Reading an antibody interface on a bacterial acetyltransferase, one trial at a time

The target is [Ribosomal protein bS18]-alanine N-acetyltransferase from Proteinivorax, an enzyme that acetylates the first residue of a ribosomal protein. The binder is an antibody Fv, with heavy chain HC and light chain LC. Every structure and every outcome below is computed; nothing here has been measured.

Target sequence: MGQYTITPMEDRHISAVVDIEKAVFPNPWSRDAFEKEINENHLANYFVVLHNQKPIGFIGGWFILDECHITNVAVLPSYRRKGLAKKMIAALLELCRAKGVSSVTLEVRASNKGAQKLYKGAGFEVMGVRKAYYTDNNEDALLMWLTEL
Starting template, HC then LC: VH: EVQLQESGPSLVKPSQTLSLTCSVTGDSITNQLWSWIRKFPGNKLEYMGYILFGPNNNYHPSLKSRISITRDTSKNQYYLQLNSVTTEDTATYYCARAYYDYWGQGTSVTVSS VL: DIVLTQSPATLSVTPGDSVSLSCRASQSVGKKLHWYQQKSHESPRLLIKYISTRMSGIPSRFSGSGSGTDFTLSINSVETEDFGMYFCQQSIFPPYTFGGGTKLEIK

Predicted structure:
Amino acid sequence: MGQYTITPMEDRHISAVVDIEKAVFPNPWSRDAFEKEINENHLANYFVVLHNQKPIGFIGGWFILDECHITNVAVLPSYRRKGLAKKMIAALLELCRAKGVSSVTLEVRASNKGAQKLYKGAGFEVMGVRKAYYTDNNEDALLMWLTEL
Amino acid sequence: EVQLQESGPSLVKPSQTLSLTCSVTGDSITNQLWSWIRKFPGNKLEYMGYILFGPNNNYHPSLKSRISITRDTSKNQYYLQLNSVTTEDTATYYCARAYYDYWGQGTSVTVSS
Amino acid sequence: DIVLTQSPATLSVTPGDSVSLSCRASQSVGKKLHWYQQKSHESPRLLIKYISTRMSGIPSRFSGSGSGTDFTLSINSVETEDFGMYFCQQSIFPPYTFGGGTKLEIK
Repeated sequence: MGQYTITPMEDRHISAVVDIEKAVFPNPWSRDAFEKEINENHLANYFVVLHNQKPIGFIGGWFILDECHITNVAVLPSYRRKGLAKKMIAALLELCRAKGVSSVTLEVRASNKGAQKLYKGAGFEVMGVRKAYYTDNNEDALLMWLTEL
Repeated sequence: EVQLQESGPSLVKPSQTLSLTCSVTGDSITNQLWSWIRKFPGNKLEYMGYILFGPNNNYHPSLKSRISITRDTSKNQYYLQLNSVTTEDTATYYCARAYYDYWGQGTSVTVSS
Repeated sequence: DIVLTQSPATLSVTPGDSVSLSCRASQSVGKKLHWYQQKSHESPRLLIKYISTRMSGIPSRFSGSGSGTDFTLSINSVETEDFGMYFCQQSIFPPYTFGGGTKLEIK
């Protein structure tokens, strides 16, 4: 039986994170972008979920004063439907509370009904639409907020 | 305590580029979101855009083709460039920290021939 | 863009009066509605964030209320130092926008 652990993202995780990014997103971040995010962006807070010490998902966000802006949530397809994204969100929200963050926001594809249900279940609400936000197919993004932590 | 101070020319000719500097003390420009806001004659405030640490800038859509916000972390300064100005760009320009809890004193810029 | 409409444009009062300034949003802004004061020849100053949270150092005579699209800044017993411009601002949906302002002036 595999063991899942959620831990802060470190340099040693970046190679696997890049592979996850490529497998999940049509416009993946580069390796250099993740290296800068982890090592140079003082606002960034990232976690990985490990299965037997191997990264198989990650979450990240920027802490700007008393708000958190989620940038990425990803789980490898073969590890989905195990509640891992929910656990990563919970870990990030716990850090938000510890840091005095009072609200959290994100963008999600209008077509991504699974992620929308996940975020609604975590207490996020749709507050607006950013038209043609995703440049790969000009898809709208739903702007969601969690306003009570 | 965080302090912001704008500097730059008070007069710019039409079609030229407006360049302003915001000097920040009491906080690192890598820690927060840093904005430019302007106030037109008649007391209208306009959010122009912001810069974060990293590649992600956000600009007001109406300015996107001619605005640039950059930084120099070694000087703890960030900058506004607004290309191809017209008399309609005459305003007081402010730098401000995210959610606008700290503002600079403002610098008045007139665009006139 | 979310339009914030402030009313009245000008409010003439005598010190000691209690007043309310209105801000109406073209769509819901949740709790992301903030109030600023700008006195003549000064920078804007953040008074109240998130509808009703007074910033440190702001007198208790200032209070904010409202929800959804309708918001109010109240000043109980206006003092002479309170005259100036008041702006509301939303931070829910980029681009962030300001209201047109209410000028509070002495009658």

Numbering runs sequentially along each chain shown. Residues marked HC or LC belong to the binder, and the rest are the target's. The site mixes greasy and acidic surface. Trp62, Ile64, Leu65, Met127, Val129, Leu143 and Trp145 offer nonpolar contact, while Glu40, Asp66, Glu67 and Glu148 bring negative charge. HC mostly covers the stretch from Lys36 to His69, and LC mostly covers Asp66, Ser102, Ser103 and the strands from Met127 to Glu148. Each trial changes the template, which is the best design so far.

1. What follows from the replacement of HC tyrosine 99 to histidine, in CDR-H3?
Result: it is predicted to be neutral, and the template stays as it is. HC Tyr99 lies against Ile64, Leu65 and Glu67 and hydrogen-bonds to Glu67 and His69. HC His99 keeps only a slight touch on Glu67. So much lost contact might be expected to cost something, and the contacts do not explain why it doesn't.

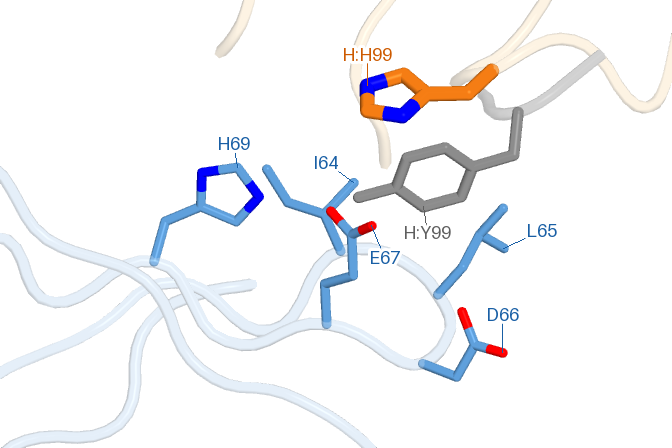
The old side chain is gray, the new one orange and the target's residues blue: HC tyrosine 99 to histidine, near Ile64, Leu65, Asp66, Glu67 and His69. Here and below, any dashes link polar atoms that lie close in one sampled model; some don't hold up in repeat predictions, and the text doesn't count them.

2. What if the same HC tyrosine 99 goes to asparagine, smaller and without a ring?
Result: by the model, the design is about as likely to bind as before, so the template is unchanged. HC Asn99 rests on Leu65 but gives up the contacts with Ile64 and Glu67 and the hydrogen bonds to Glu67 and His69. Again the lost contacts do not show up in the prediction.

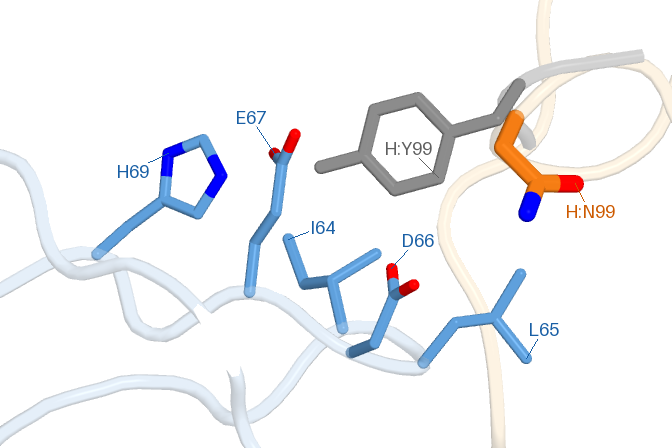
HC tyrosine 99 to asparagine, with Ile64, Leu65, Asp66, Glu67 and His69 drawn.

3. In CDR-L3, what do two replacements do together, LC serine 91 to asparagine and LC phenylalanine 93 to tyrosine?
Result: the pair is predicted to be neutral and is not carried forward. LC Asn91 makes the same faint contact with Glu67 and Trp145 that LC Ser91 made. LC Tyr93 stays on Leu143 but trades Gly128 and Val129 for Arg130. Elsewhere, HC Thr30 gains contact with His42 and LC Ile92 with Leu143, while HC Tyr99 loses its packing on Leu65 and its hydrogen bond to Glu67. Gains and losses may roughly cancel.

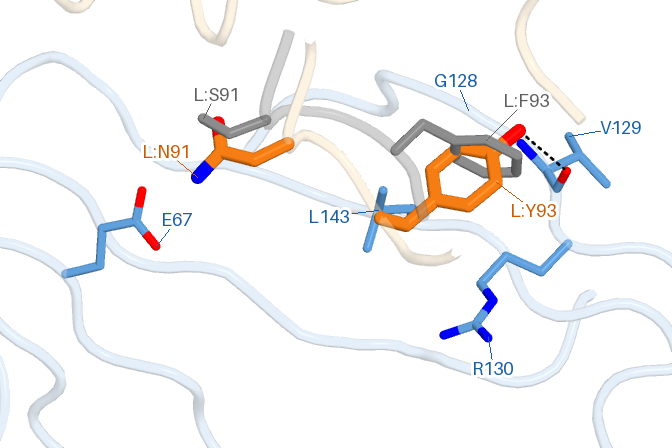
LC serine 91 to asparagine and LC phenylalanine 93 to tyrosine, with Glu67, Gly128, Val129, Arg130 and Leu143 drawn.

4. What if LC phenylalanine 93 to tyrosine is paired instead with HC phenylalanine 53 to tyrosine, in CDR-H2?
Result: neutral again, by prediction, and the template holds. HC Phe53 sits on Glu40 and Asn41. HC Tyr53 keeps both contacts and adds a hydrogen bond to Glu40, and its backbone bonds to Asn41. LC Tyr93 makes the same shift toward Arg130 as before. The extra polar contacts bring no predicted gain in this pairing, and the contacts do not say why.

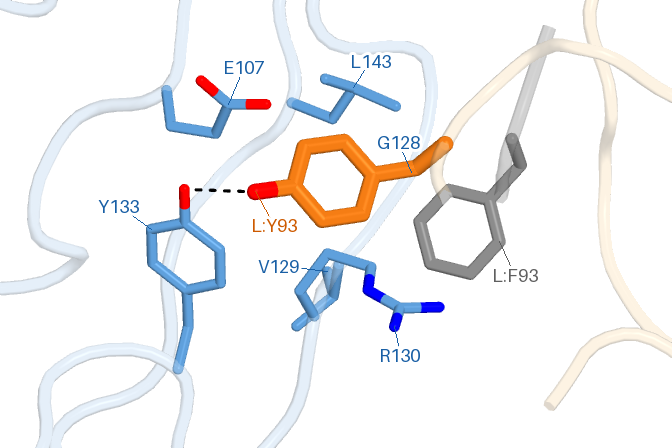
LC phenylalanine 93 to tyrosine, with Glu107, Gly128, Val129, Arg130, Tyr133 and Leu143 drawn.

5. How does the template take HC glutamine 32 to aspartate, in CDR-H1, together with LC proline 94 to phenylalanine, in CDR-L3?
Result: the pair is predicted to be deleterious, and the template stays. HC Gln32 rests on Leu65, and LC Pro94 only grazes Arg130 and Leu143. The model cannot place either new residue reliably, so no new contacts can be read. An added negative charge near nonpolar Leu65, on a site already rich in acids, may be part of the trouble, but the trial cannot separate the two replacements.

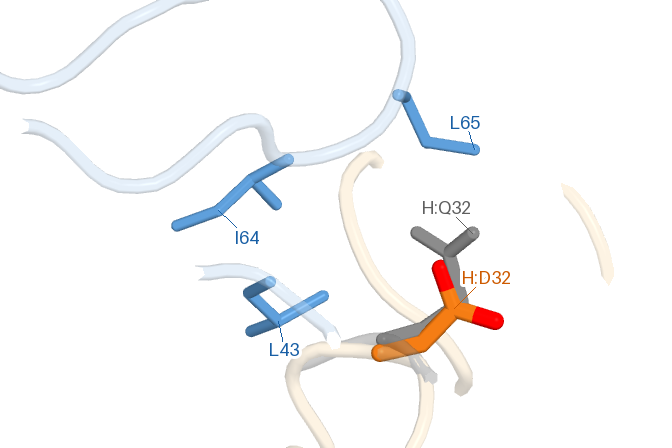
HC glutamine 32 to aspartate, with Leu43, Ile64 and Leu65 drawn.

6. What happens when HC leucine 52 goes to glutamine, in CDR-H2, and LC proline 94 to leucine?
Result: this version is much less likely to bind, by the model, and is dropped. HC Leu52 lies on the broad nonpolar face of Trp62, and LC Pro94 has only its slight contact with Arg130 and Leu143. Neither new side chain gets a dependable position. Putting a polar group where a greasy one met Trp62 is a plausible cause, though LC Leu94 may share the blame.

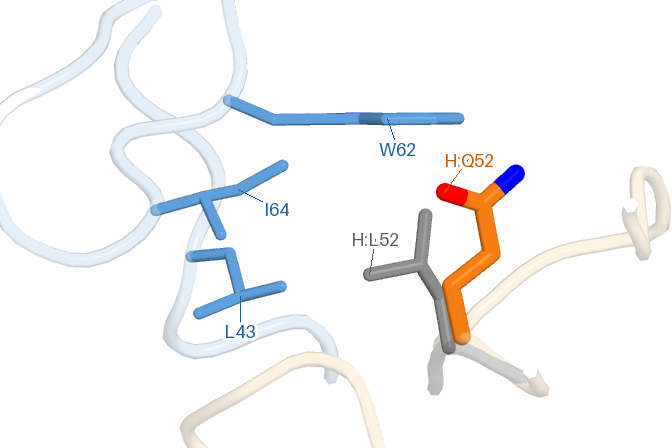
HC leucine 52 to glutamine, with Leu43, Trp62 and Ile64 drawn.

7. What do HC tyrosine 99 to tryptophan and LC serine 91 to arginine do as a pair?
Result: they are predicted to be beneficial, and both enter the template. HC Trp99 covers Ile64, Leu65, Glu67 and His69, and its side chain hydrogen-bonds to the backbone of Ile64. LC Ser91 barely met the target, whereas LC Arg91 forms a salt bridge with Glu67. A larger aromatic surface and a new pairing of opposite charges both fit the gain, but their shares cannot be told apart.

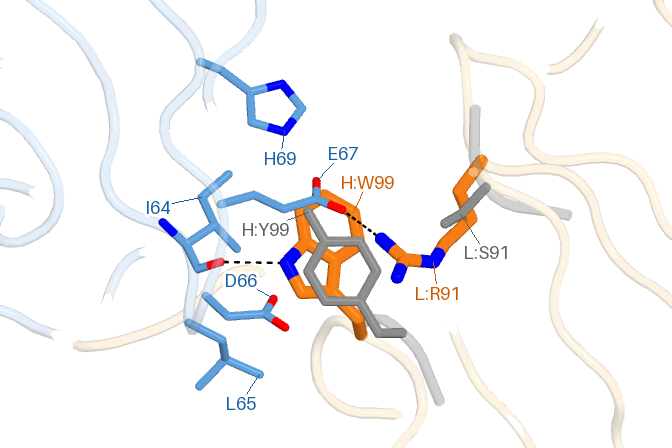
HC tyrosine 99 to tryptophan and LC serine 91 to arginine, with Ile64, Leu65, Asp66, Glu67 and His69 drawn.

8. Does HC asparagine 56 to serine, in CDR-H2, change anything?
Result: the prediction is neutral, and the template keeps HC Asn56. The old side chain packs against Trp62, and so does the smaller serine. With the same contact kept, an unchanged prediction is unsurprising.

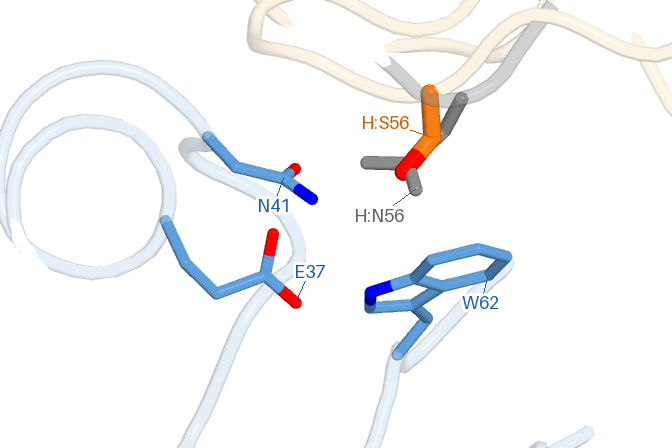
HC asparagine 56 to serine, with Glu37, Asn41 and Trp62 drawn.

9. Still in CDR-H2, what comes of HC tyrosine 50 to valine with HC phenylalanine 53 to tryptophan?
Result: the design becomes less likely to bind, by the model, and the template stays. Residue 50 has no steady contact with the target before or after. HC Phe53 sits on Glu40 and Asn41; HC Trp53 keeps Asn41 but swaps Glu40 for Trp62. Around it, HC Leu52 loses Leu43 and HC Asn56 loses Trp62, while HC Leu33 gains Leu43 and HC Trp99 a hydrogen bond to Glu67. The bulkier ring may crowd its neighbors, though HC Val50 could also contribute.

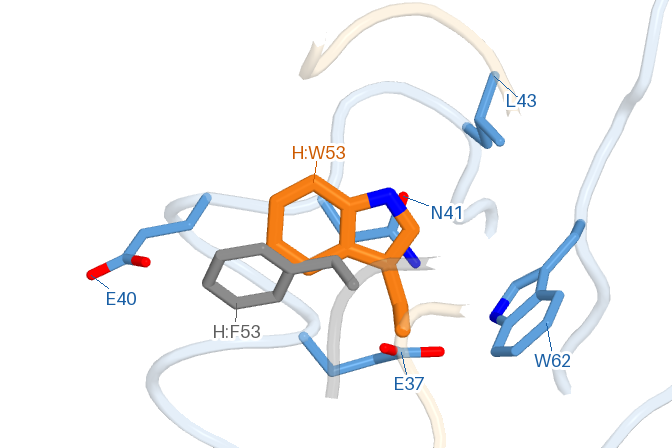
HC phenylalanine 53 to tryptophan, the old binder laid onto the new pose, with Glu37, Glu40, Asn41, Leu43 and Trp62 drawn.

10. What does LC phenylalanine 93 to methionine do on its own, in CDR-L3?
Result: it is predicted to be beneficial, and it joins the template. In the current template LC Phe93 touches Arg130 and Leu143; LC Met93 keeps Leu143 and lets Arg130 go. A slight cost appears elsewhere, as HC Leu52 loses Leu43. Methionine's flexible, nonpolar chain may suit this greasy patch, although the contact count alone would not predict a gain.

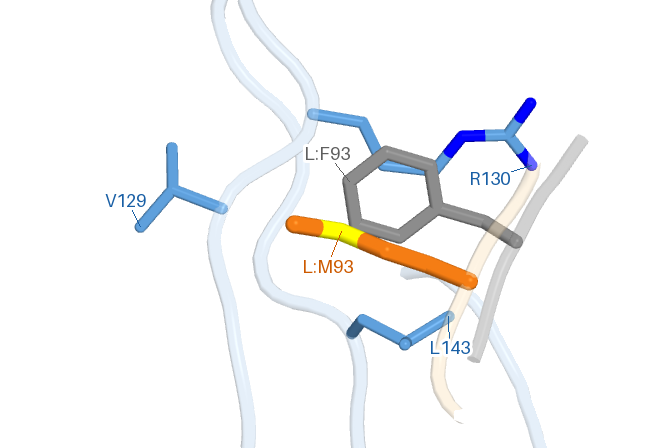
LC phenylalanine 93 to methionine, with Val129, Arg130 and Leu143 drawn.

11. Can HC glutamine 32 in CDR-H1 go to asparagine, which is shorter but still uncharged?
Result: the replacement is predicted to be neutral and is not carried forward. HC Gln32 packs on Leu65, while HC Asn32 only brushes Leu43, Ile64 and Leu65. Nearby, HC Asn31 gains a hydrogen bond to His42, which may make up for the weaker contact.

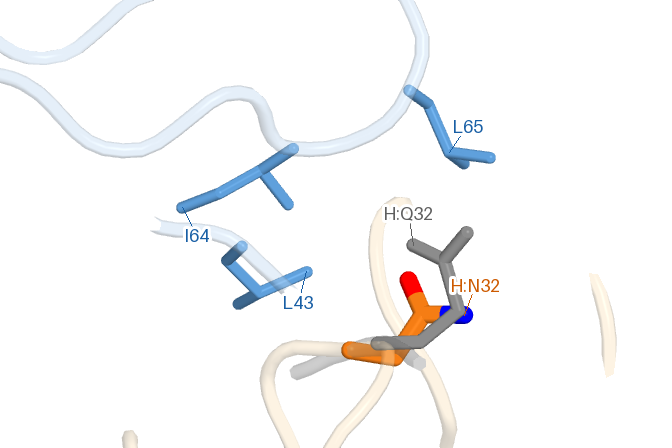
HC glutamine 32 to asparagine, with Leu43, Ile64 and Leu65 drawn.

12. What follows from HC proline 55 to glutamate, in CDR-H2, with LC lysine 32 to leucine, in CDR-L1?
Result: the pair is more likely to bind, by the model, and both replacements enter the template. Residue 55 makes no steady contact in either form. LC Lys32 has a salt bridge with Glu67, a hydrogen bond to Ser103 and packing on Trp145; LC Leu32 keeps only the last. HC Trp99 gains a hydrogen bond to Glu67, LC Tyr50 loses one, HC Phe53 reaches Lys36 and HC Ala98 meets Leu65. Nonpolar leucine suits Trp145, and LC Arg91 still answers the charge of Glu67, which may be why the lysine can be spared.

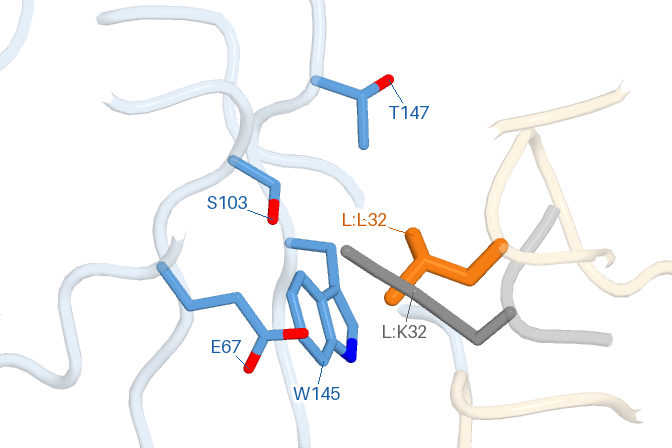
LC lysine 32 to leucine, with Glu67, Ser103, Trp145 and Thr147 drawn.

13. What if LC tyrosine 50 goes to phenylalanine, in CDR-L2, and LC isoleucine 92 to phenylalanine, in CDR-L3?
Result: the pair is predicted to be strongly deleterious, and the template is kept. LC Tyr50 packs on Ser102 and Ser103 and hydrogen-bonds to Ser103; LC Phe50 loses that bond and leans on Ser103, Trp145 and Thr147. LC Ile92 packs on Met127 and Trp145, with its backbone bonded to Trp145; LC Phe92 moves to Gly128 and Leu143, its backbone now bonded to Arg130. LC Lys31 also exchanges its salt bridge with Glu148 for one with Glu125. The larger ring at 92 may push the loop out of place, but the lost hydroxyl at 50 could matter too.

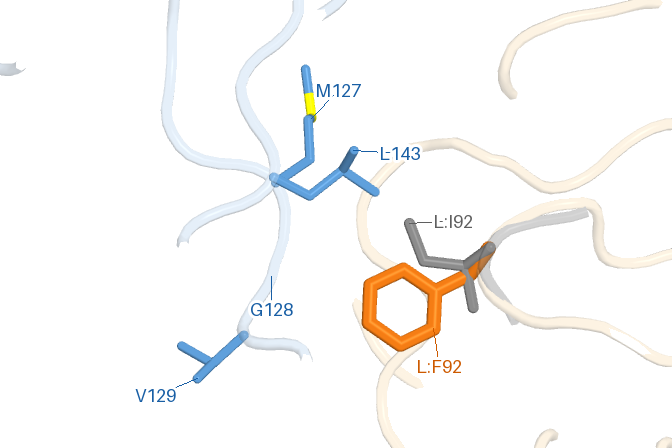
LC isoleucine 92 to phenylalanine, the old binder laid onto the new pose, with Met127, Gly128, Val129 and Leu143 drawn.

14. What do HC leucine 33 to alanine, in CDR-H1, and HC phenylalanine 53 to tyrosine, in CDR-H2, do together?
Result: they are predicted to be beneficial, and both are carried forward. HC Leu33 packs on Ile64, which HC Ala33 scarcely reaches. HC Tyr53 keeps the contacts with Lys36, Glu40 and Asn41, and its side chain adds a hydrogen bond to the backbone of Lys36. HC Thr30 gains a hydrogen bond to His42, HC Gln32 one to the backbone of Leu65, and HC Asp101 packs on Leu65. The new polar contacts may outweigh the lost leucine, but the pair cannot be split.

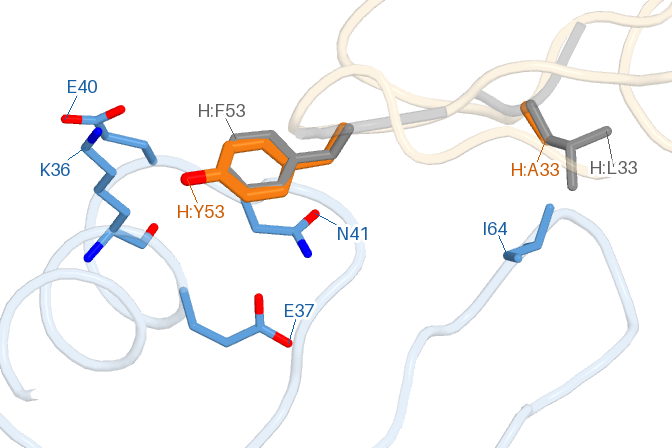
HC leucine 33 to alanine and HC phenylalanine 53 to tyrosine, with Lys36, Glu37, Glu40, Asn41 and Ile64 drawn.

The template after trial 14 is the overall best, and the model ranks it far more likely to bind than the starting design.

Final design, HC then LC: VH: EVQLQESGPSLVKPSQTLSLTCSVTGDSITNQAWSWIRKFPGNKLEYMGYILYGENNNYHPSLKSRISITRDTSKNQYYLQLNSVTTEDTATYYCARAWYDYWGQGTSVTVSS VL: DIVLTQSPATLSVTPGDSVSLSCRASQSVGKLLHWYQQKSHESPRLLIKYISTRMSGIPSRFSGSGSGTDFTLSINSVETEDFGMYFCQQRIMPPYTFGGGTKLEIK

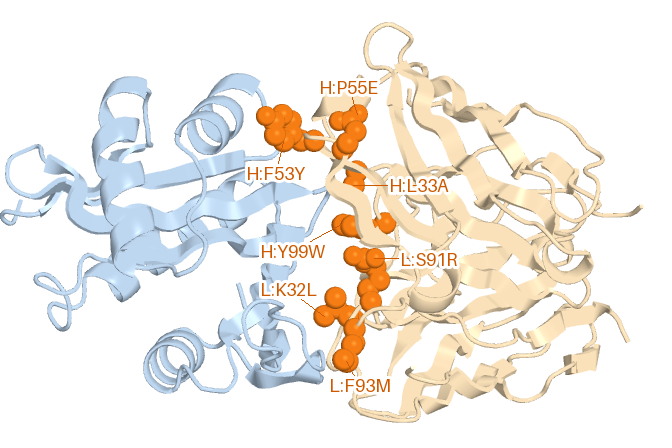
The whole final complex, target pale blue and binder pale orange, with the side chains that differ from the start as orange spheres.

What this target wants from a binder, as far as the predictions go, is nonpolar contact framed by well-placed polar and positive groups. At HC 99 they favor tryptophan over Ile64, Leu65 and Glu67, though it was tried only alongside LC Arg91; tyrosine, histidine and asparagine rank about level there. LC Arg91 suits acidic Glu67, as LC Lys31 suits Glu148 and LC Lys49 suits Asp66. At LC 93, methionine against Leu143 is the clearest lesson, because it was tried alone; tyrosine there brought no gain.

HC 52 appears to need a nonpolar side chain against Trp62, and LC 32 can be leucine against Trp145. HC 53 accepts tyrosine, neutral in one pairing and part of a gain in another, while tryptophan came with a loss. HC 32 tolerates glutamine or asparagine, and HC 56 asparagine or serine.

The predictions advise against a negative charge at HC 32, a polar side chain at HC 52, and phenylalanine at LC 50 and 92 together. They also favor leaving LC Pro94 alone, since both replacements there came with losses. Each of these warnings rests on paired replacements, so testing them singly would be a sensible next step.